# Mutants of a nanobody against a Bacillales ABC transporter

Target, an ABC transporter from Bacillales (possibly a single domain of it): MIITDKKLIEIYDNWQEKLDADEWYFSNAFESISKDMSSESAFNYIPEVIYILLNLYEDYLIWETLYFLIDLYRIAETTEIHPTLDKNWSALREHIQKYEDSYSTPYQELKRFLRIKK

Starting nanobody, numbered sequentially along the chain: EVQLVESGGGLVQPGGSLRLSCAASGFTFELWYMSWVRQAPGKGLEWVATINDEGDSTDYVDSVKGRFTISRDNAKKSLYLQMNSLRAEDTAVYYCAKVLNYRGQEKSRGQGTLVTVSS

Predicted complex (target, then binder):
Amino acid sequence: MIITDKKLIEIYDNWQEKLDADEWYFSNAFESISKDMSSESAFNYIPEVIYILLNLYEDYLIWETLYFLIDLYRIAETTEIHPTLDKNWSALREHIQKYEDSYSTPYQELKRFLRIKK
Amino acid sequence: EVQLVESGGGLVQPGGSLRLSCAASGFTFELWYMSWVRQAPGKGLEWVATINDEGDSTDYVDSVKGRFTISRDNAKKSLYLQMNSLRAEDTAVYYCAKVLNYRGQEKSRGQGTLVTVSS
């Protein structure tokens, strides 16, 4: 596990209370991380998000975080699969599939965006 | 540098039609969701329509459903809005916007093109 950015970790602390107070909580929180990123910085941040996804156990959190991953790829201006995502794809797919009812839209969008066929 | 240049606005009578275009440059157009937003005189910005990166999923504000059609041509790096059955309340400056996702988080917006619907 190599999740080193405290700002990312803190997004998930008391998330239900934060979301109840602001329906745009996750959008605003993720934007605060990504707003000043260069394309290179966004691509290099992808491992932080992959490792978070593997440690999330709530369908809604996975759903939100998958959209953030796609956002990072848009900022990075690339559809190349990051080596960390490639290495961890099977584990990530199996993890997400446990939460099937809530992940389907962003999971399918990620696969389409990156042209992943498995 | 990101550039979004809208065109096709003008004066039209109620019931008329206009086709707006947006020429995009300075970013990888085909990776991004795109939106039209508008601002009527003295009003705030109103979201009008969004289209996904491939162009196969669209969404519209209720007041324009069935009358407006958003489309894109990724080869030409262009976004379009076909506006039919125009009404006086459609009078606004229309903006093309580069957005992150289906939630419409705007990252860039053009200077706009004026549409006036008046008898």

All structures and effects described here were predicted by computation, and none was tested at the bench.

## Tyrosine 102 to leucine

When the binder underwent the mutation of tyrosine 102 to leucine, its complex with the target was predicted to form far less readily. Tyr102, in the binder's CDR3 loop, had rested against the target's Trp63 and Tyr67, two aromatic residues a helical turn apart. Leucine offered a hydrophobic side chain without the ring or hydroxyl, and the mutant could not be placed reliably on the target. The starting design remained the current lead.

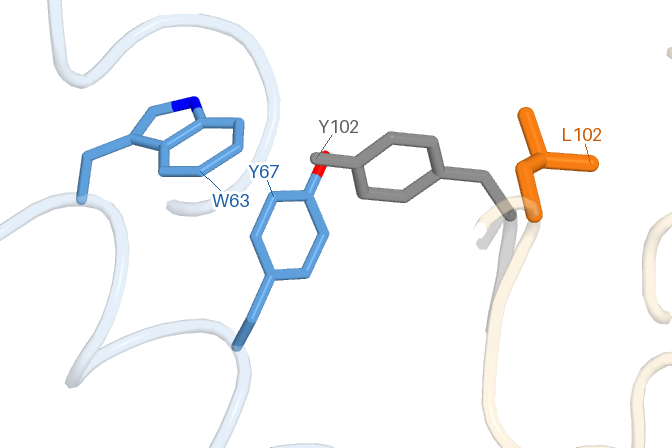
Tyrosine 102 to leucine, with the old side chain in gray, the new one in orange and the target's Trp63 and Tyr67 in blue. In every panel, a dashed line is a polar contact in that particular model; the description keeps to bonds found in a majority of the models.

## Tyrosine 102 to serine

The binder bearing tyrosine 102 to serine fell far short of the current lead in the predictions. Serine kept a hydroxyl but gave up the ring that had reached the target's Trp63 and Tyr67. No dependable binding mode emerged, so the loss could not be traced to a particular contact.

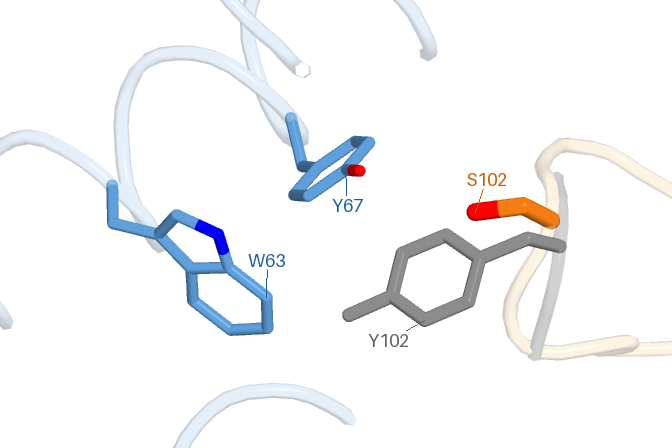
Tyrosine 102 to serine, beside the target's Trp63 and Tyr67.

## Tryptophan 32 to glutamine

Changing tryptophan 32 to glutamine seemed to hurt predicted binding. This CDR1 residue had lain against the target's Arg74 while hydrogen bonding to its Glu77, and without it the binder's position was uncertain. Glutamine can also donate a hydrogen bond, but it probably could not replace the broad, flat indole surface that suits an arginine neighbor.

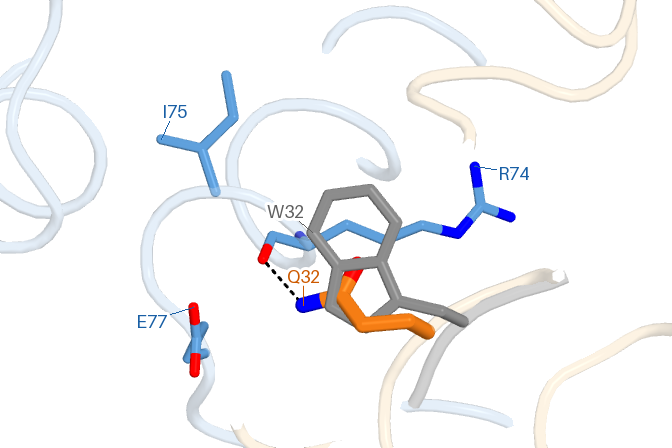
Tryptophan 32 to glutamine, with the target's Arg74, Ile75 and Glu77.

## Tryptophan 32 to proline

Tryptophan 32 to proline was flagged for a possible large loss of predicted affinity. Proline had neither an aromatic face for the target's Arg74 nor a hydrogen bond donor for Glu77, and its constrained backbone may also have distorted CDR1. The modelled complex was too uncertain to distinguish these explanations, and Trp32 stayed in the binder.

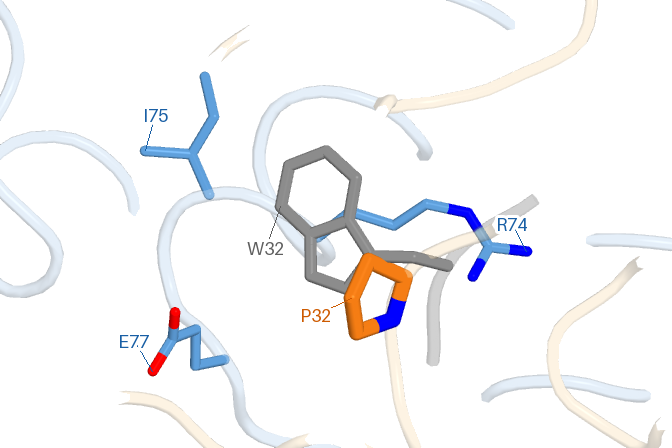
Tryptophan 32 to proline, near the target's Arg74, Ile75 and Glu77.

## Glutamate 54 to aspartate

For glutamate 54 to aspartate, the computed result was tighter binding. Both acids, at this CDR2 position, lay against the target's Arg112 and formed a salt bridge with it, so the contacts alone did not explain the gain. Aspartate is shorter by one methylene and may have given up less freedom of motion in making the same ion pair. This mutant became the current lead.

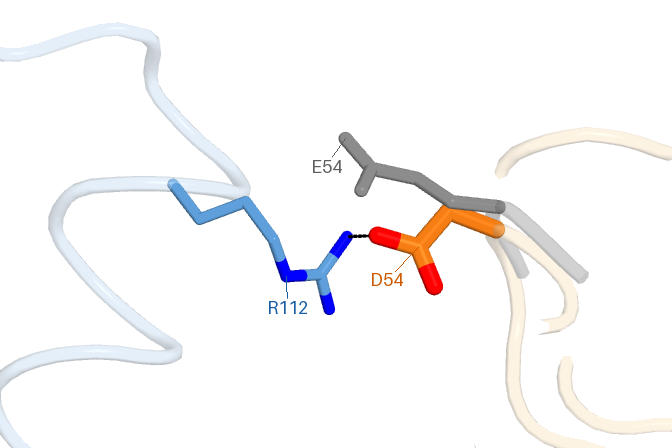
Glutamate 54 to aspartate, next to the target's Arg112.

## Tyrosine 33 to arginine

With tyrosine 33 mutated to arginine, the interface was expected to become much weaker. Tyr33 of CDR1 had leaned on the target's Arg74 and hydrogen bonded to its Glu109, whereas the mutant found no convincing placement. Arginine could in principle have paired with that glutamate, but it removed the ring and probably brought an unwelcome positive charge close to Arg74.

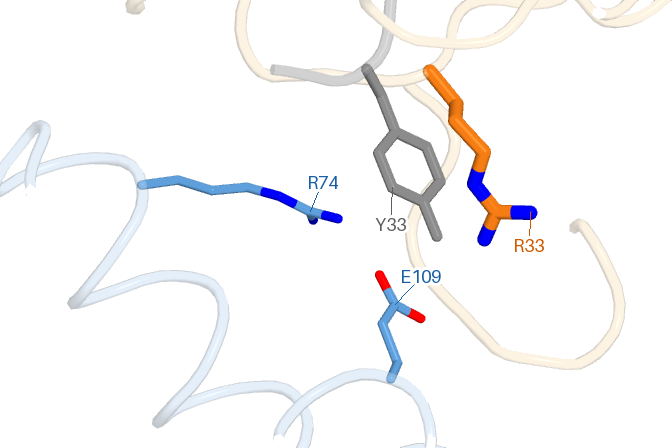
Tyrosine 33 to arginine, with the target's Arg74 and Glu109.

## Tyrosine 102 to aspartate

When the binder underwent the mutation of tyrosine 102 to aspartate, the complex was predicted to form about as readily as before. In the current lead the tyrosine touched the target's Tyr67, while aspartate made no lasting contact. Hydrogen bonds from binder Tyr33 to target Glu109 and from binder Gln105 to target Glu31 also disappeared.

The contacts did not explain why aspartate was tolerated when leucine and serine were not, but the result argued against a strict need for a ring. The mutation was not carried forward.

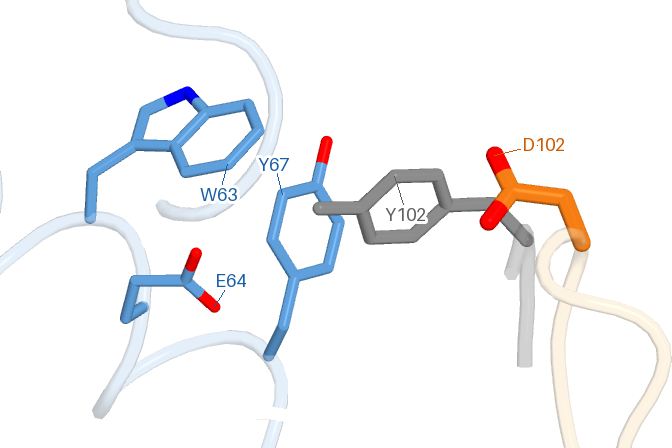
Tyrosine 102 to aspartate, with the target's Trp63, Glu64 and Tyr67.

## Threonine 28 to leucine

The binder bearing threonine 28 to leucine outperformed the current lead in the predictions and took its place. Thr28 of CDR1 had hydrogen bonded to Glu77, in a target loop, through both backbone and side chain. Leucine kept the backbone bond and laid its side chain against the glutamate. The threonine hydroxyl thus appeared dispensable, although this comparison could not separate the effect of adding leucine from that of removing threonine.

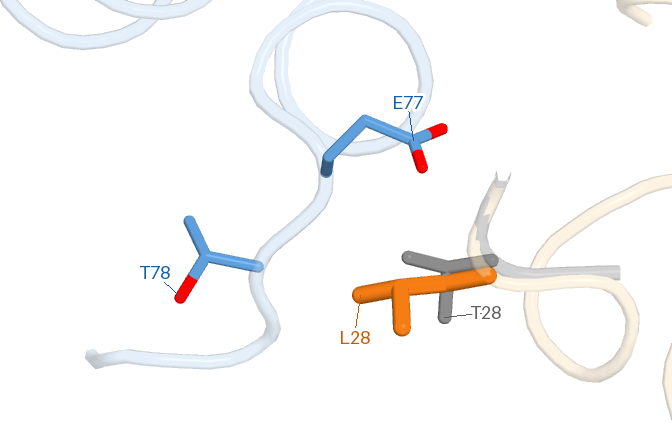
Threonine 28 to leucine, beside the target's Glu77 and Thr78.

## Tryptophan 32 to tyrosine

Changing tryptophan 32 to tyrosine appeared to do considerable harm to predicted binding, and left no trustworthy model of the complex. Like tryptophan, tyrosine had a ring to offer the target's Arg74 and a donor for its Glu77. Its ring is smaller, however, and its donor sits elsewhere, which suggested that the site depended on the particular geometry of the indole.

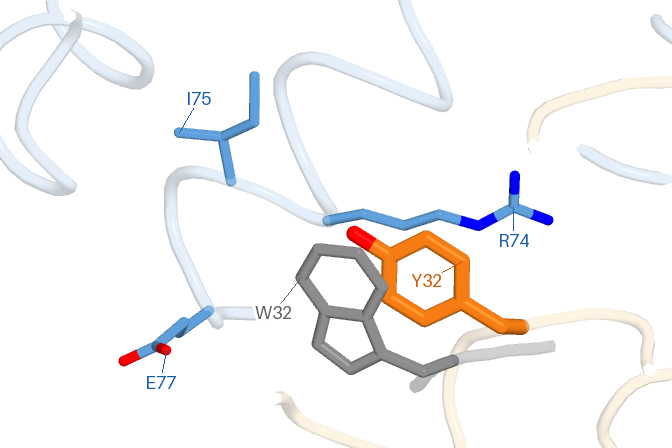
Tryptophan 32 to tyrosine, with the target's Arg74, Ile75 and Glu77.

## Aspartate 53 to arginine

Aspartate 53 to arginine drew a flag for a possible steep fall in computed affinity. Asp53 of CDR2 had formed salt bridges with the target's Arg74 and Arg112, despite lying near the like charge of Glu109. Reversing the charge might have suited that glutamate, but it presumably turned attraction to both arginines into repulsion. The mutant had no well-defined position on the target.

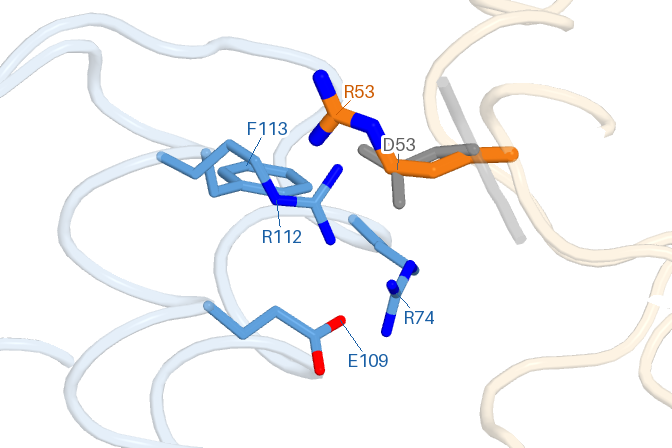
Aspartate 53 to arginine, among the target's Arg74, Glu109, Arg112 and Phe113.

## Leucine 31 to valine

For leucine 31 to valine, the calculation gave weaker binding. Leu31 of CDR1 had nestled among the target's Glu77, Thr78 and Phe113, with a backbone hydrogen bond to Arg74. Valine preserved that bond and the contact with Phe113 but no longer reached Glu77 or Thr78. The shorter side chain probably filled the site less completely, and leucine was retained.

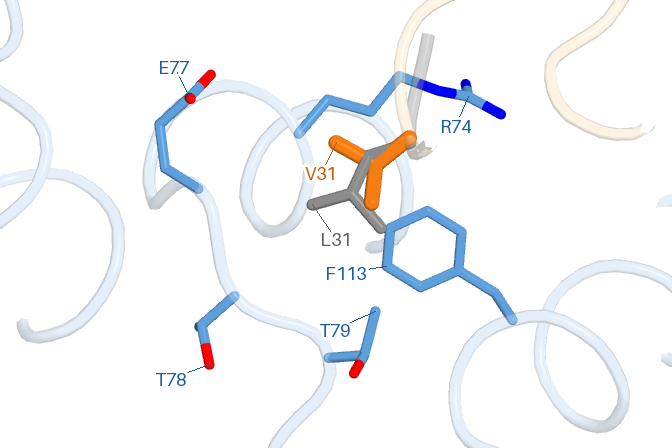
Leucine 31 to valine, with the target's Arg74, Glu77, Thr78 and Phe113.

## Leucine 100 to glutamine

With leucine 100 mutated to glutamine, the modelled interface became far weaker. Leu100 of CDR3 had lain against the target's Asp71 and Arg74 and made a backbone hydrogen bond to the latter; the mutant could not be positioned with any assurance. Even charged residues expose hydrocarbon surface, and leucine may have covered it better than a polar amide could.

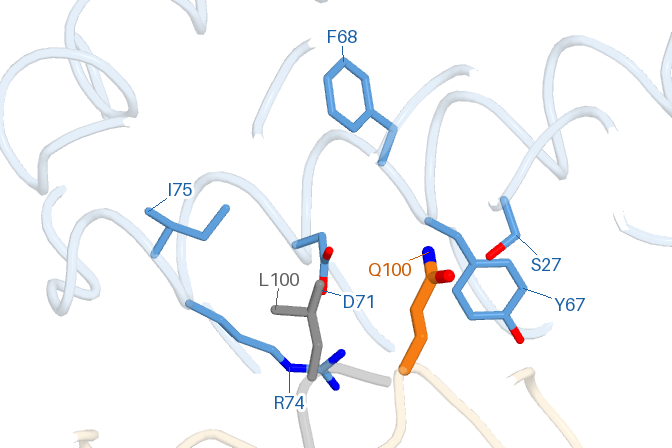
Leucine 100 to glutamine, with target residues including Asp71, Arg74 and Ile75.

## Leucine 31 to tryptophan

After the mutation of leucine 31 to tryptophan, the complex was expected to form much less readily, and its arrangement was left in doubt. The indole was probably too bulky for the space that leucine had occupied among the target's Glu77, Thr78 and Phe113. Together with the valine mutant, this suggested a site with a narrow tolerance for size.

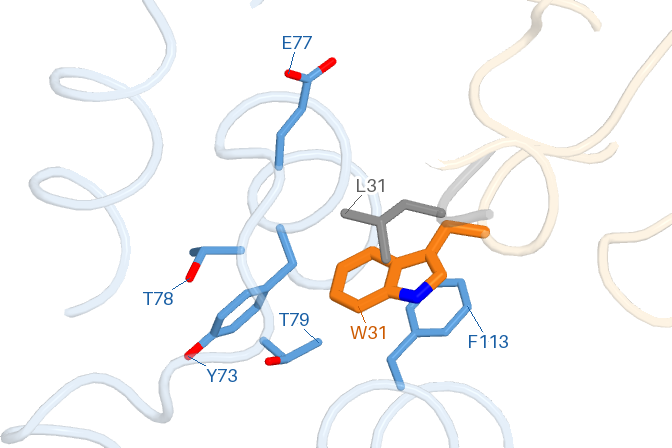
Leucine 31 to tryptophan, near the target's Tyr73, Glu77, Thr78 and Phe113.

## Tyrosine 33 to asparagine

The binder bearing tyrosine 33 to asparagine was predicted to underperform the current lead by a wide margin. Asparagine hydrogen bonded to the target's Arg74, replacing tyrosine's packing there and its bond to Glu109. Arg74 also lost its salt bridge with binder Asp53 and its packing with binder Leu100. New contacts of binder Arg103 with target Trp24 and of binder Gln105 with target Glu31 did not compensate. The ring may therefore have helped to organize the binder around Arg74.

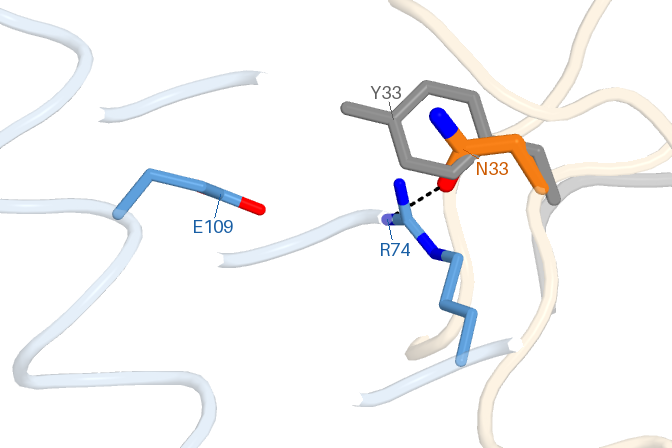
Tyrosine 33 to asparagine, beside the target's Arg74 and Glu109.

## Tyrosine 102 to threonine

The change of tyrosine 102 to threonine seemed to hurt modelled binding severely. The tyrosine had met the target's Trp63 and Tyr67, and no credible complex was obtained with threonine in its place. Lost aromatic packing may have contributed, but it could not be the whole explanation, since aspartate had been tolerated in an earlier lead.

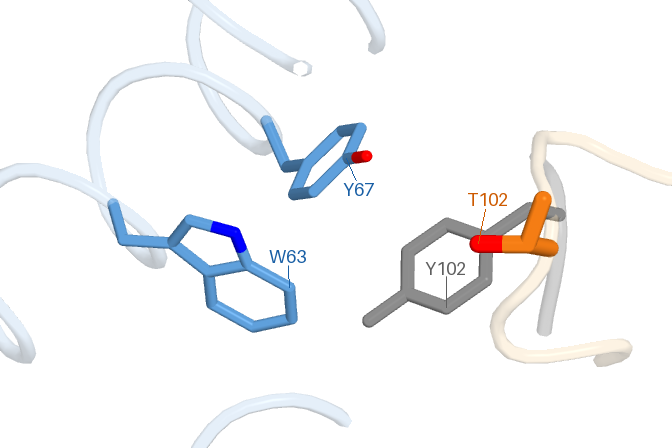
Tyrosine 102 to threonine, with the target's Trp63 and Tyr67.

## Leucine 100 to phenylalanine

Leucine 100 to phenylalanine was marked as a possible major loss of predicted affinity. The binder's orientation became uncertain, perhaps because a rigid ring could not fit where leucine had met the target's Asp71 and Arg74. As glutamine had also fared poorly, both shape and nonpolar character seemed to matter, and the current lead kept Leu100.

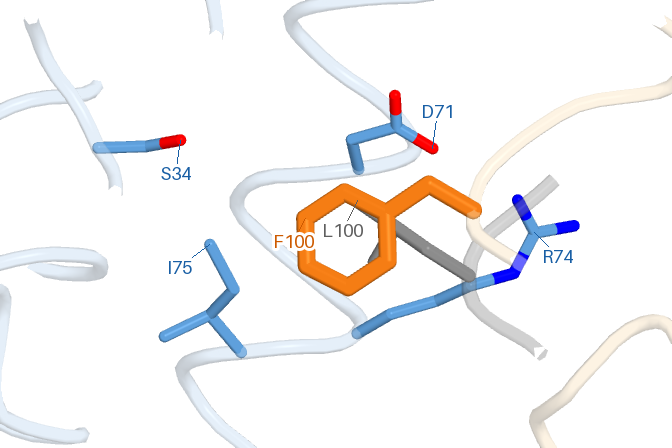
Leucine 100 to phenylalanine, near the target's Ser34, Asp71, Arg74 and Ile75.

## Lysine 107 to arginine

For lysine 107 to arginine, binding was computed to be tighter. Lys107 of CDR3 had only grazed the target's Lys35. Arginine formed a salt bridge with the target's Glu31, hydrogen bonded to Ser34 and rested against Ile75. Elsewhere, binder Gln105 gained a hydrogen bond to the backbone of target Ser27, while binder Leu100 lost its packing against target Arg74.

Because the charge was unchanged, the gain probably came from the longer reach of arginine and its flat guanidinium group, which can serve several partners at once. This mutant became the current lead.

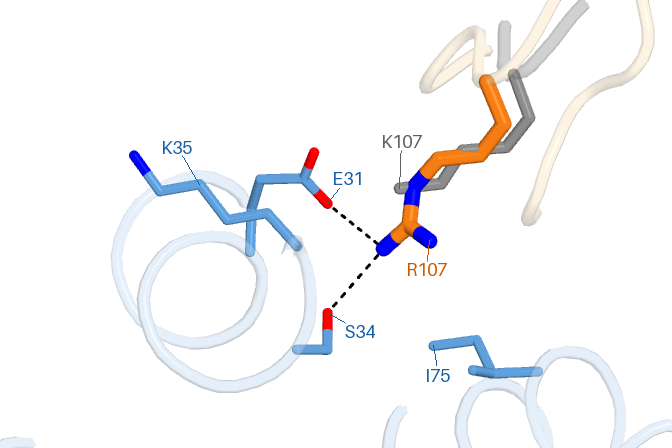
Lysine 107 to arginine, with the target's Glu31, Ser34, Lys35 and Ile75.

## Leucine 28 to glycine

With leucine 28 mutated to glycine, the predicted interface became neither appreciably stronger nor weaker. The backbone hydrogen bond to the target's Glu77 survived, although the side-chain packing there was lost, as was the contact of binder Leu31 with target Thr78. Leucine's bulk thus seemed to add little, and the earlier gain may have owed more to the removal of threonine. The current lead kept Leu28.

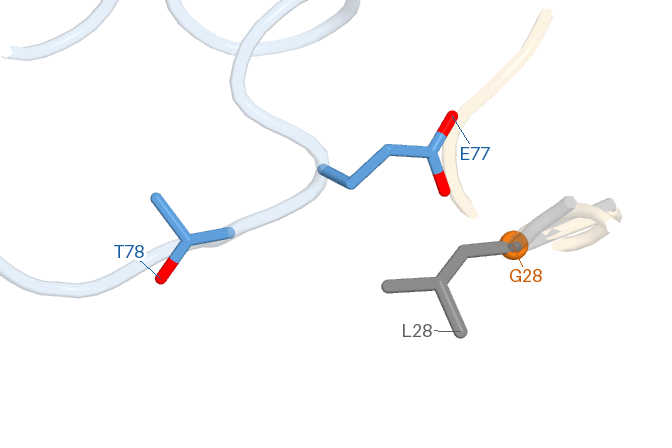
Leucine 28 to glycine, next to the target's Glu77 and Thr78.

## The combined mutations

The best design of the series carried threonine 28 to leucine, glutamate 54 to aspartate and lysine 107 to arginine. It was predicted to bind far better than the starting nanobody, with an interface modelled at moderate confidence.

Its sequence was: EVQLVESGGGLVQPGGSLRLSCAASGFLFELWYMSWVRQAPGKGLEWVATINDDGDSTDYVDSVKGRFTISRDNAKKSLYLQMNSLRAEDTAVYYCAKVLNYRGQERSRGQGTLVTVSS

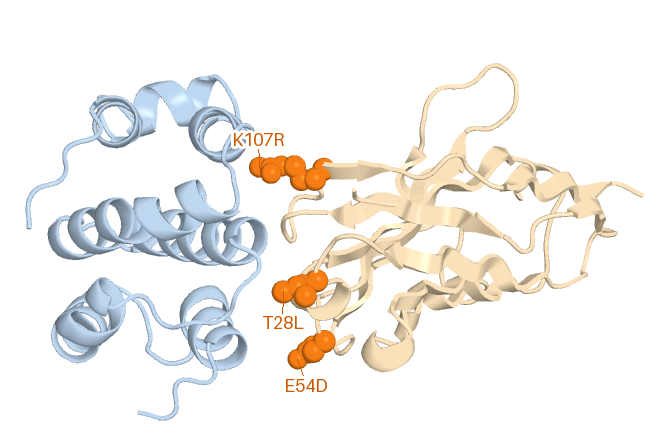
The whole final complex, with the target in pale blue, the binder in pale orange and the side chains that differ from the start as orange spheres.

## What the target asked of a binder

The predictions favored a binder that surrounded the target's Arg74 and engaged the nearby Glu77, Glu109 and Arg112. On the binder, this meant tryptophan at 32 and tyrosine at 33, each combining ring packing with a hydrogen bond, and aspartates at 53 and 54 for salt bridges to the target's arginines. Leucines at 31 and 100 supplied medium-sized nonpolar side chains along with backbone hydrogen bonds.

Further along the binder's CDR3, the models preferred arginine to lysine at 107, where it reached the target's Glu31, Ser34 and Ile75. Tyrosine remained a sound choice at 102, with aspartate the only tolerated replacement among those tried. Position 28 appeared to act mainly through its backbone and accepted leucine or glycine. Binder Asn101 and Arg103 made polar contacts with target Asp71 and Glu64, respectively, but were never varied.

The predictions disfavored positive charge at binder positions 33 and 53, smaller side chains at 31, 32 and 33, bulky rings at 31 and 100, a polar amide at 100, and leucine, serine or threonine at 102. They favored leaving the close-fitting residues around the target's Arg74 intact and adjusting the length of charged side chains at the other sites without changing their charge.